# Fitting a minibinder to a DNA repair methyltransferase

The starting design is a 64-residue minibinder with three helices. Its target is methylated-DNA--[protein]-cysteine S-methyltransferase from Pseudomonadota. Every structure and outcome here is a computational prediction, and none comes from an experiment.

Target sequence: MTNAYSAVMTAPFGVLGLVVRGEALAGVDFLPAATPLVPARDALTREAVRQLGAYFENPRFAFDVPLLIAGTEFQKRVWALMCAIPVGAAKSYGEAARDLKSAARAVGGACGANPLAIVIPCHRIVAARGLGGFMGRTVDDTLKIKRWLLQHEGYPGVN

Starting binder sequence: MENLTYEEAYEILKRAFRELGLTSYEERLRWLEENAALFTFNEQIRLFYYIEAMADEEDEEAAR

Computed backbone of the complex, before any changes:
């Protein structure tokens, strides 16, 4: 489960797993909060950990670690669109789909296939109806993570 | 589900929600919260994205 990670680090909302391959960051995964931590063992992994920590302290931190982004050409177009959404803003699945001349289901699929959570900011794609949990009640961990990221970034549509 | 594309899994899920009478974004999200223990963490994340995308897709279809 976590045996393949180059590091497993804390985040304000839980735990992240990082995958470094060769000279690039190839993966960032959200992990269950109880996942055992794994310290970074090489310079690139330590730098990726440092940059994610910097983002948690300042949502406008610009990531500049080398990335290895694997996916279809369409997925890469969706991910590039996400990276262009400014901190504090979001697009709906429908809006992103129209921009790509595609469909909301295809955008959702690309979000689910995102290899680099946070660095490729799929949290900035939101349902047009807004985030679930508007009643301030218990929500699943995934919605809590997304809400945290959007609140951290100053997106006004949270609650 | 391990052998399905994301698109195939999306359509299976959408049909299952309709058959269960879970037709709104809020109902589907509540269902995910209540049933999260049935899924790995990664599966929960993918289901969440699909539920969000379904809401927009269905709103777009209804507007046509």
């Amino acid at each position: 489960m976590t045996n393949a990670y180059s590091a497993v680090m804390t985040a304000p909302f839980g735990v992240l797993g990082l995958v470094v391959r060769g000279e690039a960051l190839a993966g960032v995964d959200f992990l269950p909060a109880a996942t055992p931590l794994v310290p970074a063992r090489d310079a690139l992994t330590r730098e990726a950990v440092r940059q994610l920590g910097a983002y948690f302290e300042n949502p406008r931190f610009a990531f500049d670690v080398p990335l290895l982004i694997a996916g279809t050409e369409f997925q890469k177009r969706v991910w590039a669109l996400m990276c262009a959404i400014p901190v504090g803003a979001a697009k709906s699945y429908g809006e992103a789909a129209r921009d790509l001349k595609s469909a909301a289901r295809a955008v959702g699929g690309a979000c689910g296939a995102n290899p680099l959570a946070i660095v490729i900011p799929c949290h900035r794609i939101v349902a047009a109806r807004g985030l679930g949990g508007f009643m301030g009640r218990t929500v699943d961990d995934t919605l809590k993570i997304k809400r945290w990221l959007l609140q951290h970034e100053g997106y006004p549509g949270v609650n | 589900m391990e052998n399905l594309t994301y698109e195939e899994a999306y359509e299976i899920l959408k049909r299952a929600f309709r058959e269960l009478g879970l037709t709104s974004y809020e109902e589907r999200l509540r269902w995910l919260e209540e049933n999260a223990a049935l899924f790995t963490f990664n599966e929960q994340i993918r289901l969440f994205y699909y539920i969000e995308a379904m809401a927009d897709e269905e709103d777009e279809e209804a507007a046509r």

Helix 3 supplies most of the interface. At one end, binder F41 and I45 rest against target F30. In the middle, binder Y49 lies against target C111, G112 and C122, while binder E52, A53 and D56 gather around target Y93. At the far end, binder E57, D59 and E60 form salt bridges with target R105, R129 and R98, respectively. Helices 1 and 2 add contacts around target R105 and R129.

Each variant is built from the best design so far, called the incumbent, and compared with it. All replacements are in the binder.

1. Is the pair E52L and E57Y positive, negative or null for predicted affinity? Result: Null, most likely. L52 stays against target Y93 and A127, trading glutamate's hydrogen bond to Y93 and salt bridge to K146 for contact with target F134. Y57 rests on target R105, which loses its salt bridges to binder E57 and E11. New packing may offset the lost polar interactions. The starting design remains the incumbent.

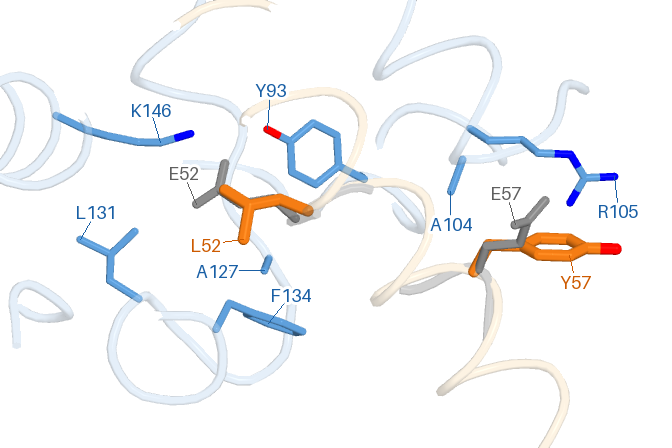
E52L and E57Y near target Y93, R105, F134 and K146, with old side chains in gray, new ones in orange and target residues in blue. In every panel, a dashed line is a polar contact in that particular model; the discussion ignores those that don't recur across predictions.

2. How is modelled binding affected by E33Q? Result: It isn't, really. On helix 2, E33 only grazes target V139, and the uncharged glutamine settles against target T138. This peripheral contact seems to add little, and the replacement is dropped.

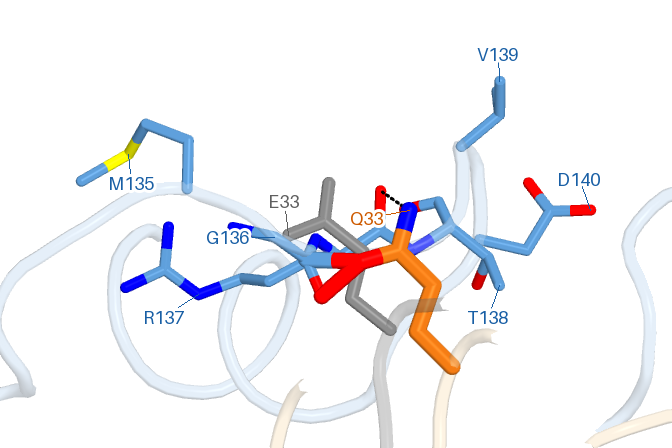
E33Q beside target R137, T138 and V139.

3. Do Y49V and D56I together help or hurt predicted binding? Result: They hurt badly. Y49 covers the patch around target C111, and D56 hydrogen-bonds to the backbone of target Y93, G94 and A128. The variant cannot be placed reliably on the target. Valine lacks tyrosine's reach and isoleucine's side chain cannot hydrogen-bond, so either or both could be responsible.

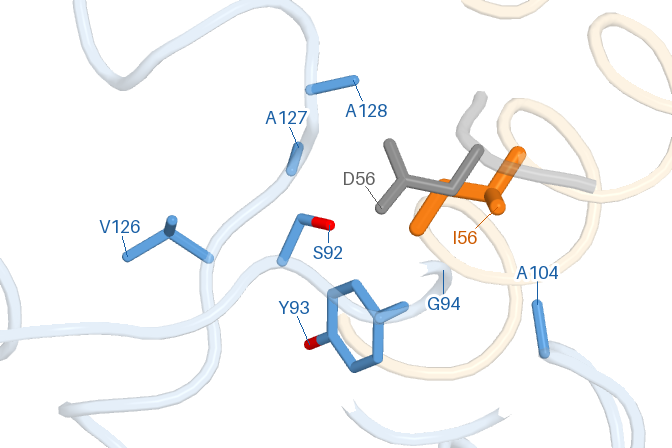
D56I beside target Y93, G94 and A128.

4. What is the net effect of giving the incumbent D56F? Result: A net loss in predicted binding. This time position 56 changes alone, and again no dependable pose emerges. A small carboxylate is well suited to accepting hydrogen bonds from the target backbone, whereas a phenyl ring cannot replace them and probably crowds the site.

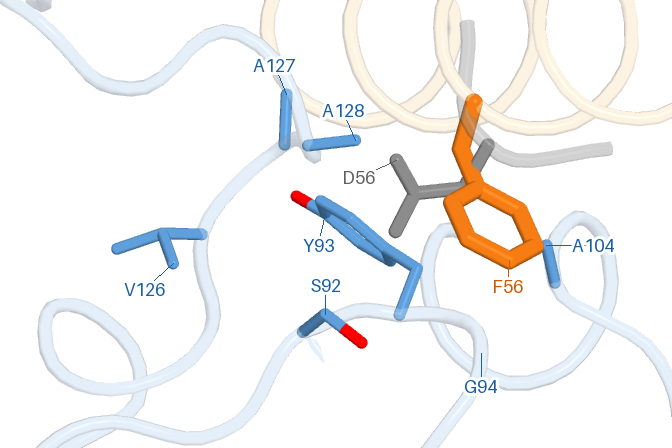
D56F with target Y93, G94, A127 and A128.

5. What is the call on Y49F with E52R: keep, cut or indifferent? Result: Cut; computed binding worsens sharply. Y49F removes a hydroxyl near target C111 and C122. E52R puts a positive charge where glutamate pairs with target K146 and hydrogen-bonds to target Y93. Repulsion is plausible, but the variant's placement is uncertain and the two effects cannot be separated.

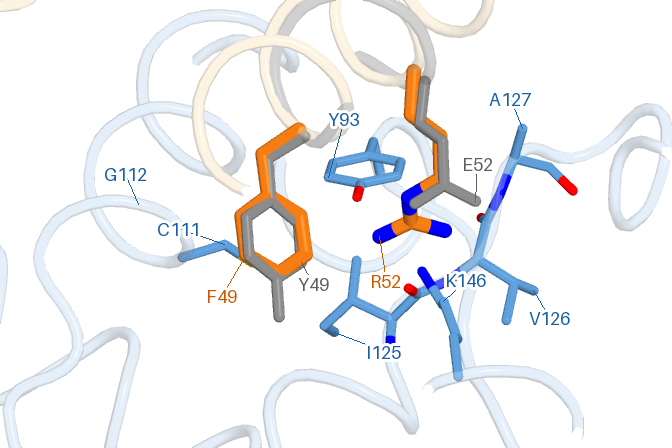
Y49F and E52R, overlaid on the earlier design's pose, near target Y93, C111 and K146.

6. Is binding expected to be worse or better with A53I? Result: Far worse. The alanine's methyl group sits against target Y93, and with isoleucine there is no trustworthy bound arrangement. Helix 3 probably runs too close to the target here to admit a large, branched side chain.

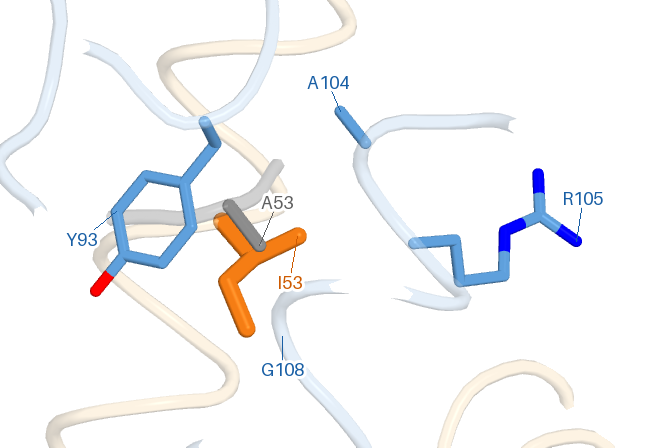
A53I among target Y93, A104, R105 and G108.

7. Do E2A and N42D rate as positive, negative or null for predicted affinity? Result: Most likely null. Loop position 2 has no lasting contact with the target in either form, and position 42 on helix 3 gives up only a faint touch on target F30. A salt bridge appears between binder E26 and target R129, with no evident benefit.

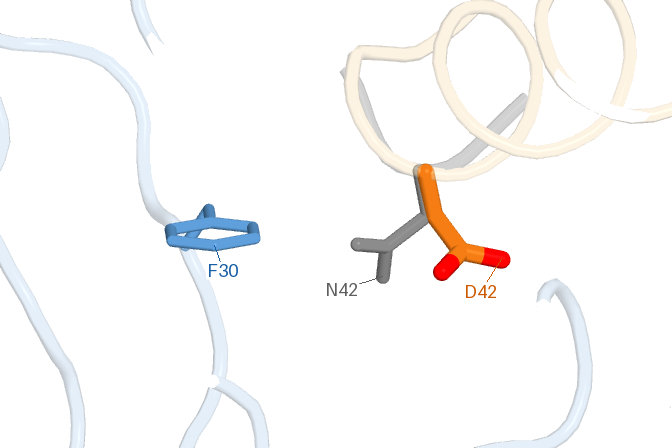
N42D next to target F30.

8. How does computed binding respond to E11R with F41L? Result: It hardly moves. On helix 1, R11 forfeits glutamate's salt bridge to target R105. L41 holds on to target F30 and L31 but no longer reaches P32. Elsewhere, binder E26 pairs with target R129 and binder R46 meets target G112, so the losses may be either minor or compensated.

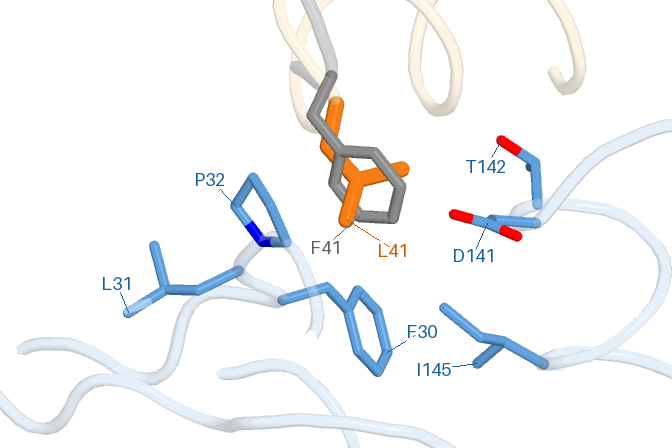
F41L beside target F30, L31 and P32.

9. Does combining E52Y and E57Y help or hurt? Result: Neither, by prediction. Y52 loses the polar links to target Y93 and K146, but still lies on Y93 and A127, reaches target L131 and hydrogen-bonds to the backbone of target G130. Y57 leaves target R105 for A104. As in variant 1, new contacts appear to balance lost salt bridges.

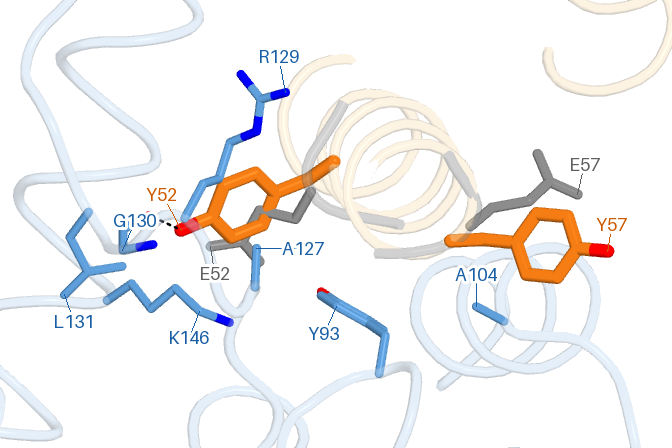
E52Y and E57Y near target Y93, A104, G130 and L131.

10. What is the net effect of F41M with N42V? Result: No net effect on modelled binding. Methionine, flexible and hydrophobic, covers target F30, L31 and P32 as phenylalanine does, while V42 makes no persistent contact. Binder Y49 picks up target Y93, and binder E11 loses its bridge to target R105. The starting design is still the incumbent.

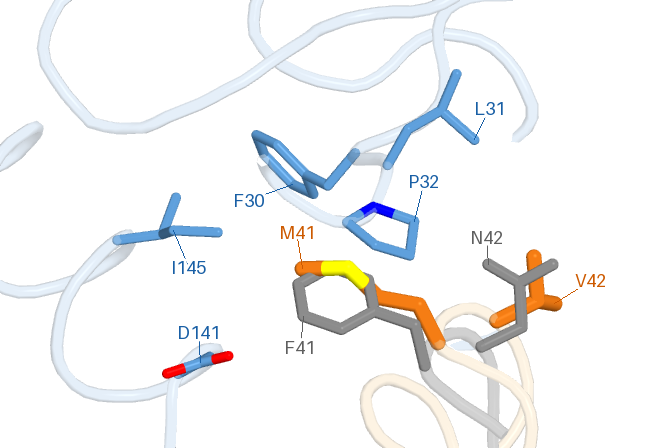
F41M and N42V by target F30, L31 and P32.

11. Keep, cut or indifferent on I45F? Result: Keep; predicted binding improves greatly. Isoleucine at this helix 3 position reaches only target F30, whereas phenylalanine spans target F30, T142 and I145. The larger ring probably fills a hydrophobic hollow that isoleucine leaves partly empty. Binder Y25 also gains contact with target A127, while binder F48 loses target T142. This variant becomes the incumbent.

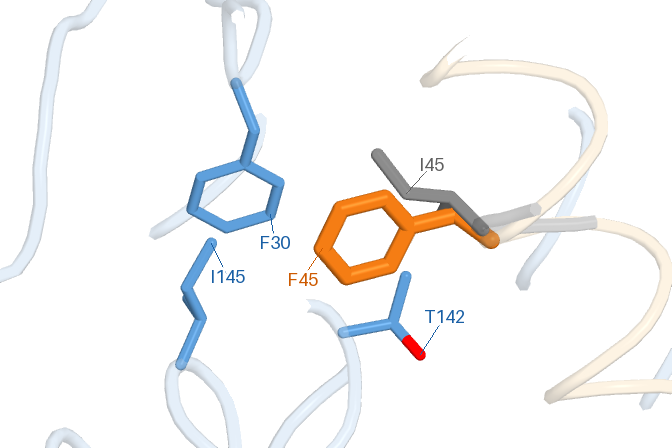
I45F with target F30, T142 and I145.

12. Is predicted binding worse or better with E57Q? Result: Worse. Glutamine exchanges the salt bridge to target R105 for hydrogen bonds to the backbone of target A104 and R105, and binder Y50 comes away from target G108. The lost charge pair, the lost packing or both may account for the drop in this setting. E57 stays.

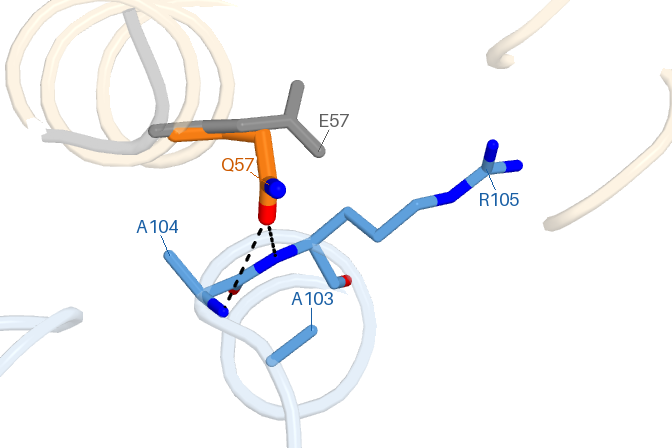
E57Q beside target A103, A104 and R105.

13. Are F41L and F48L together positive, negative or null for computed affinity? Result: Positive, most likely. In the incumbent, F41 touches target F30, L31, P32, D141 and I145, and leucine retains only F30 and L31. Position 48 shifts from target L143 and K146 to T142 and L143, and binder R46 gains target G112. Smaller neighbors may let binder F45 seat more comfortably, though neither replacement can be credited alone. Both join I45F in the new incumbent.

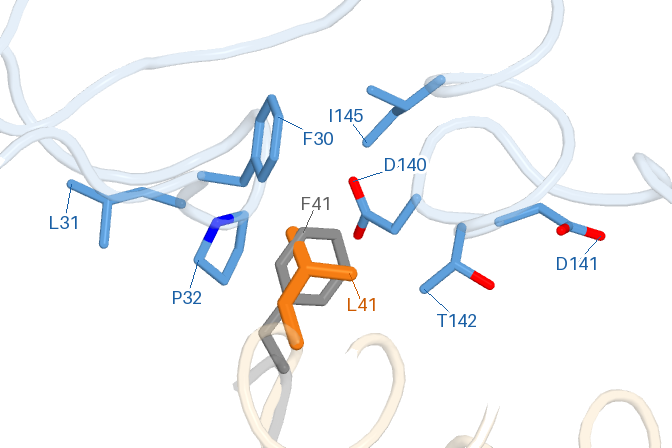
F41L near target F30, L31, P32, D141 and I145.

14. How is predicted binding affected by E57Q on this incumbent? Result: It isn't, appreciably. Glutamine again swaps the salt bridge for backbone hydrogen bonds at target A104 and R105. Binder E11 loses its bridge to R105 and binder A53 loses target A104, but the positive binder K14 is also no longer close to that arginine. Relief of this repulsion might explain the difference from variant 12. The replacement is not carried forward.

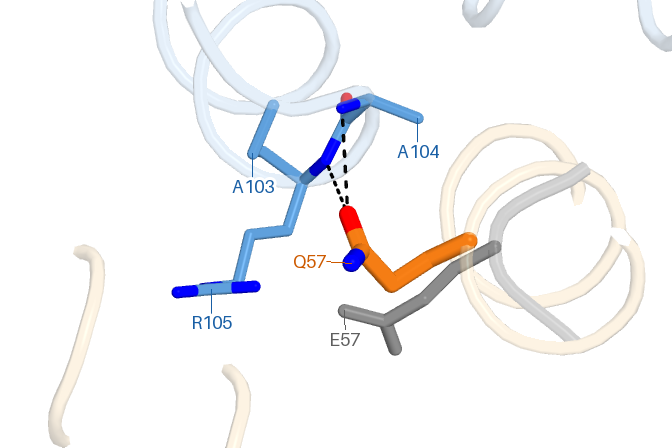
E57Q with target A103, A104 and R105.

15. Does A53G help or hurt modelled binding? Result: It hurts a great deal. Alanine nestles against target Y93 and A104, while glycine scarcely reaches them. Removing the methyl group probably leaves a gap, and glycine also tends to destabilize helices. Together with A53I, this suggests a space closely matched to alanine.

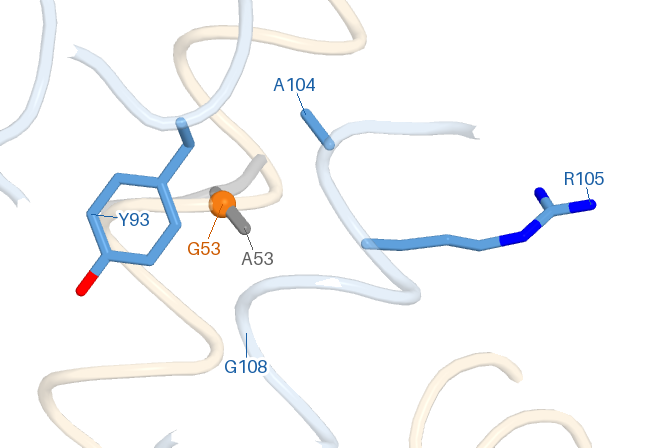
A53G near target Y93, A104 and R105.

16. What is the net effect of E57K? Result: A large net loss in expected binding. The salt bridge to target R105 disappears, and lysine finds no stable partner, unlike glutamine or tyrosine at this position. Its positive charge probably repels the arginine. Binder K14 is again no longer near R105, but that does not rescue the variant.

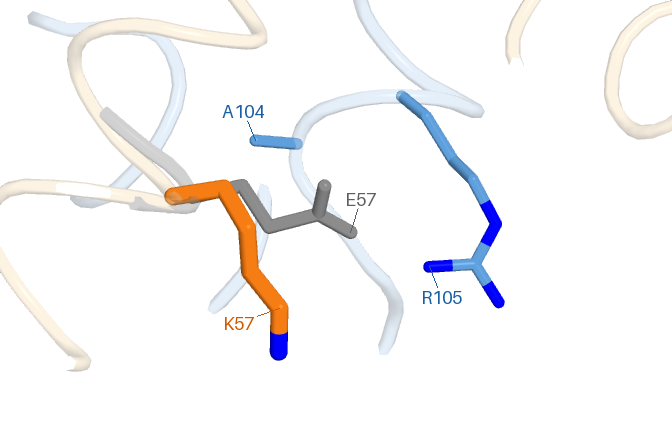
E57K beside target A104 and R105.

17. What is the call on N3D: keep, cut or indifferent? Result: Indifferent; predicted binding is flat. Neither asparagine nor aspartate at this loop position engages the target, so the added charge presumably has nothing to act on. The incumbent stands.

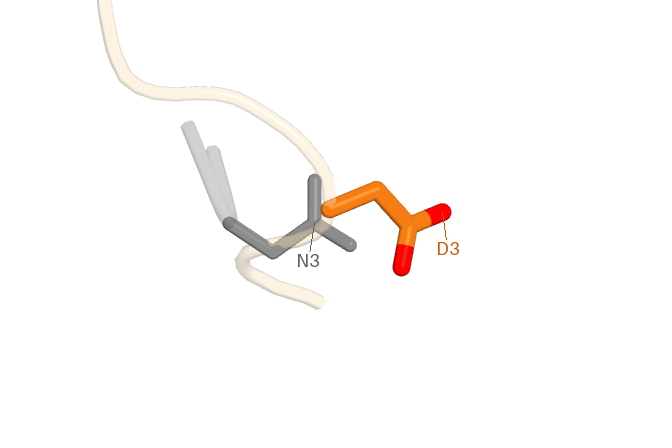
N3D, with no target residue close enough to be drawn.

The best design overall is variant 13, which carries F41L, I45F and F48L and is predicted to bind far better than the start, with a confidently modelled interface.

Final binder sequence: MENLTYEEAYEILKRAFRELGLTSYEERLRWLEENAALFTLNEQFRLLYYIEAMADEEDEEAAR

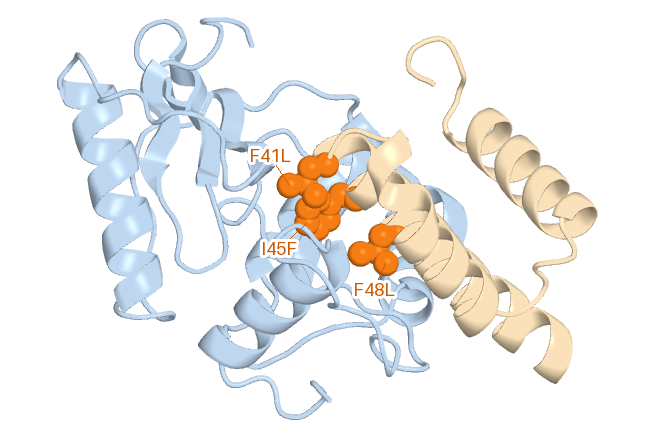
The whole final complex, with the target in pale blue, the binder in pale orange and the side chains of F41L, I45F and F48L as orange spheres.

The predictions favor a binder whose helix 3 is hydrophobic at one end and acidic at the other. The clearest gain comes from phenylalanine at binder position 45, spanning target F30, T142 and I145. Leucines at 41 and 48 suit it as a pair. Binder Y49 is worth retaining against target C111 and C122, although it is only ever changed alongside another residue.

Around target Y93, the predictions favor alanine at binder position 53 and an aspartate at 56 that can hydrogen-bond to the target backbone. Glutamates at 52 and 57 complement target K146 and R105, though uncharged replacements that make contacts of their own can break even. Binder positions 2, 3, 33 and 42 appear indifferent to the replacements tried. The choices to avoid, by these predictions, are bulk or glycine at 53, a hydrophobic side chain at 56, and positive charge at 57 and possibly at 52.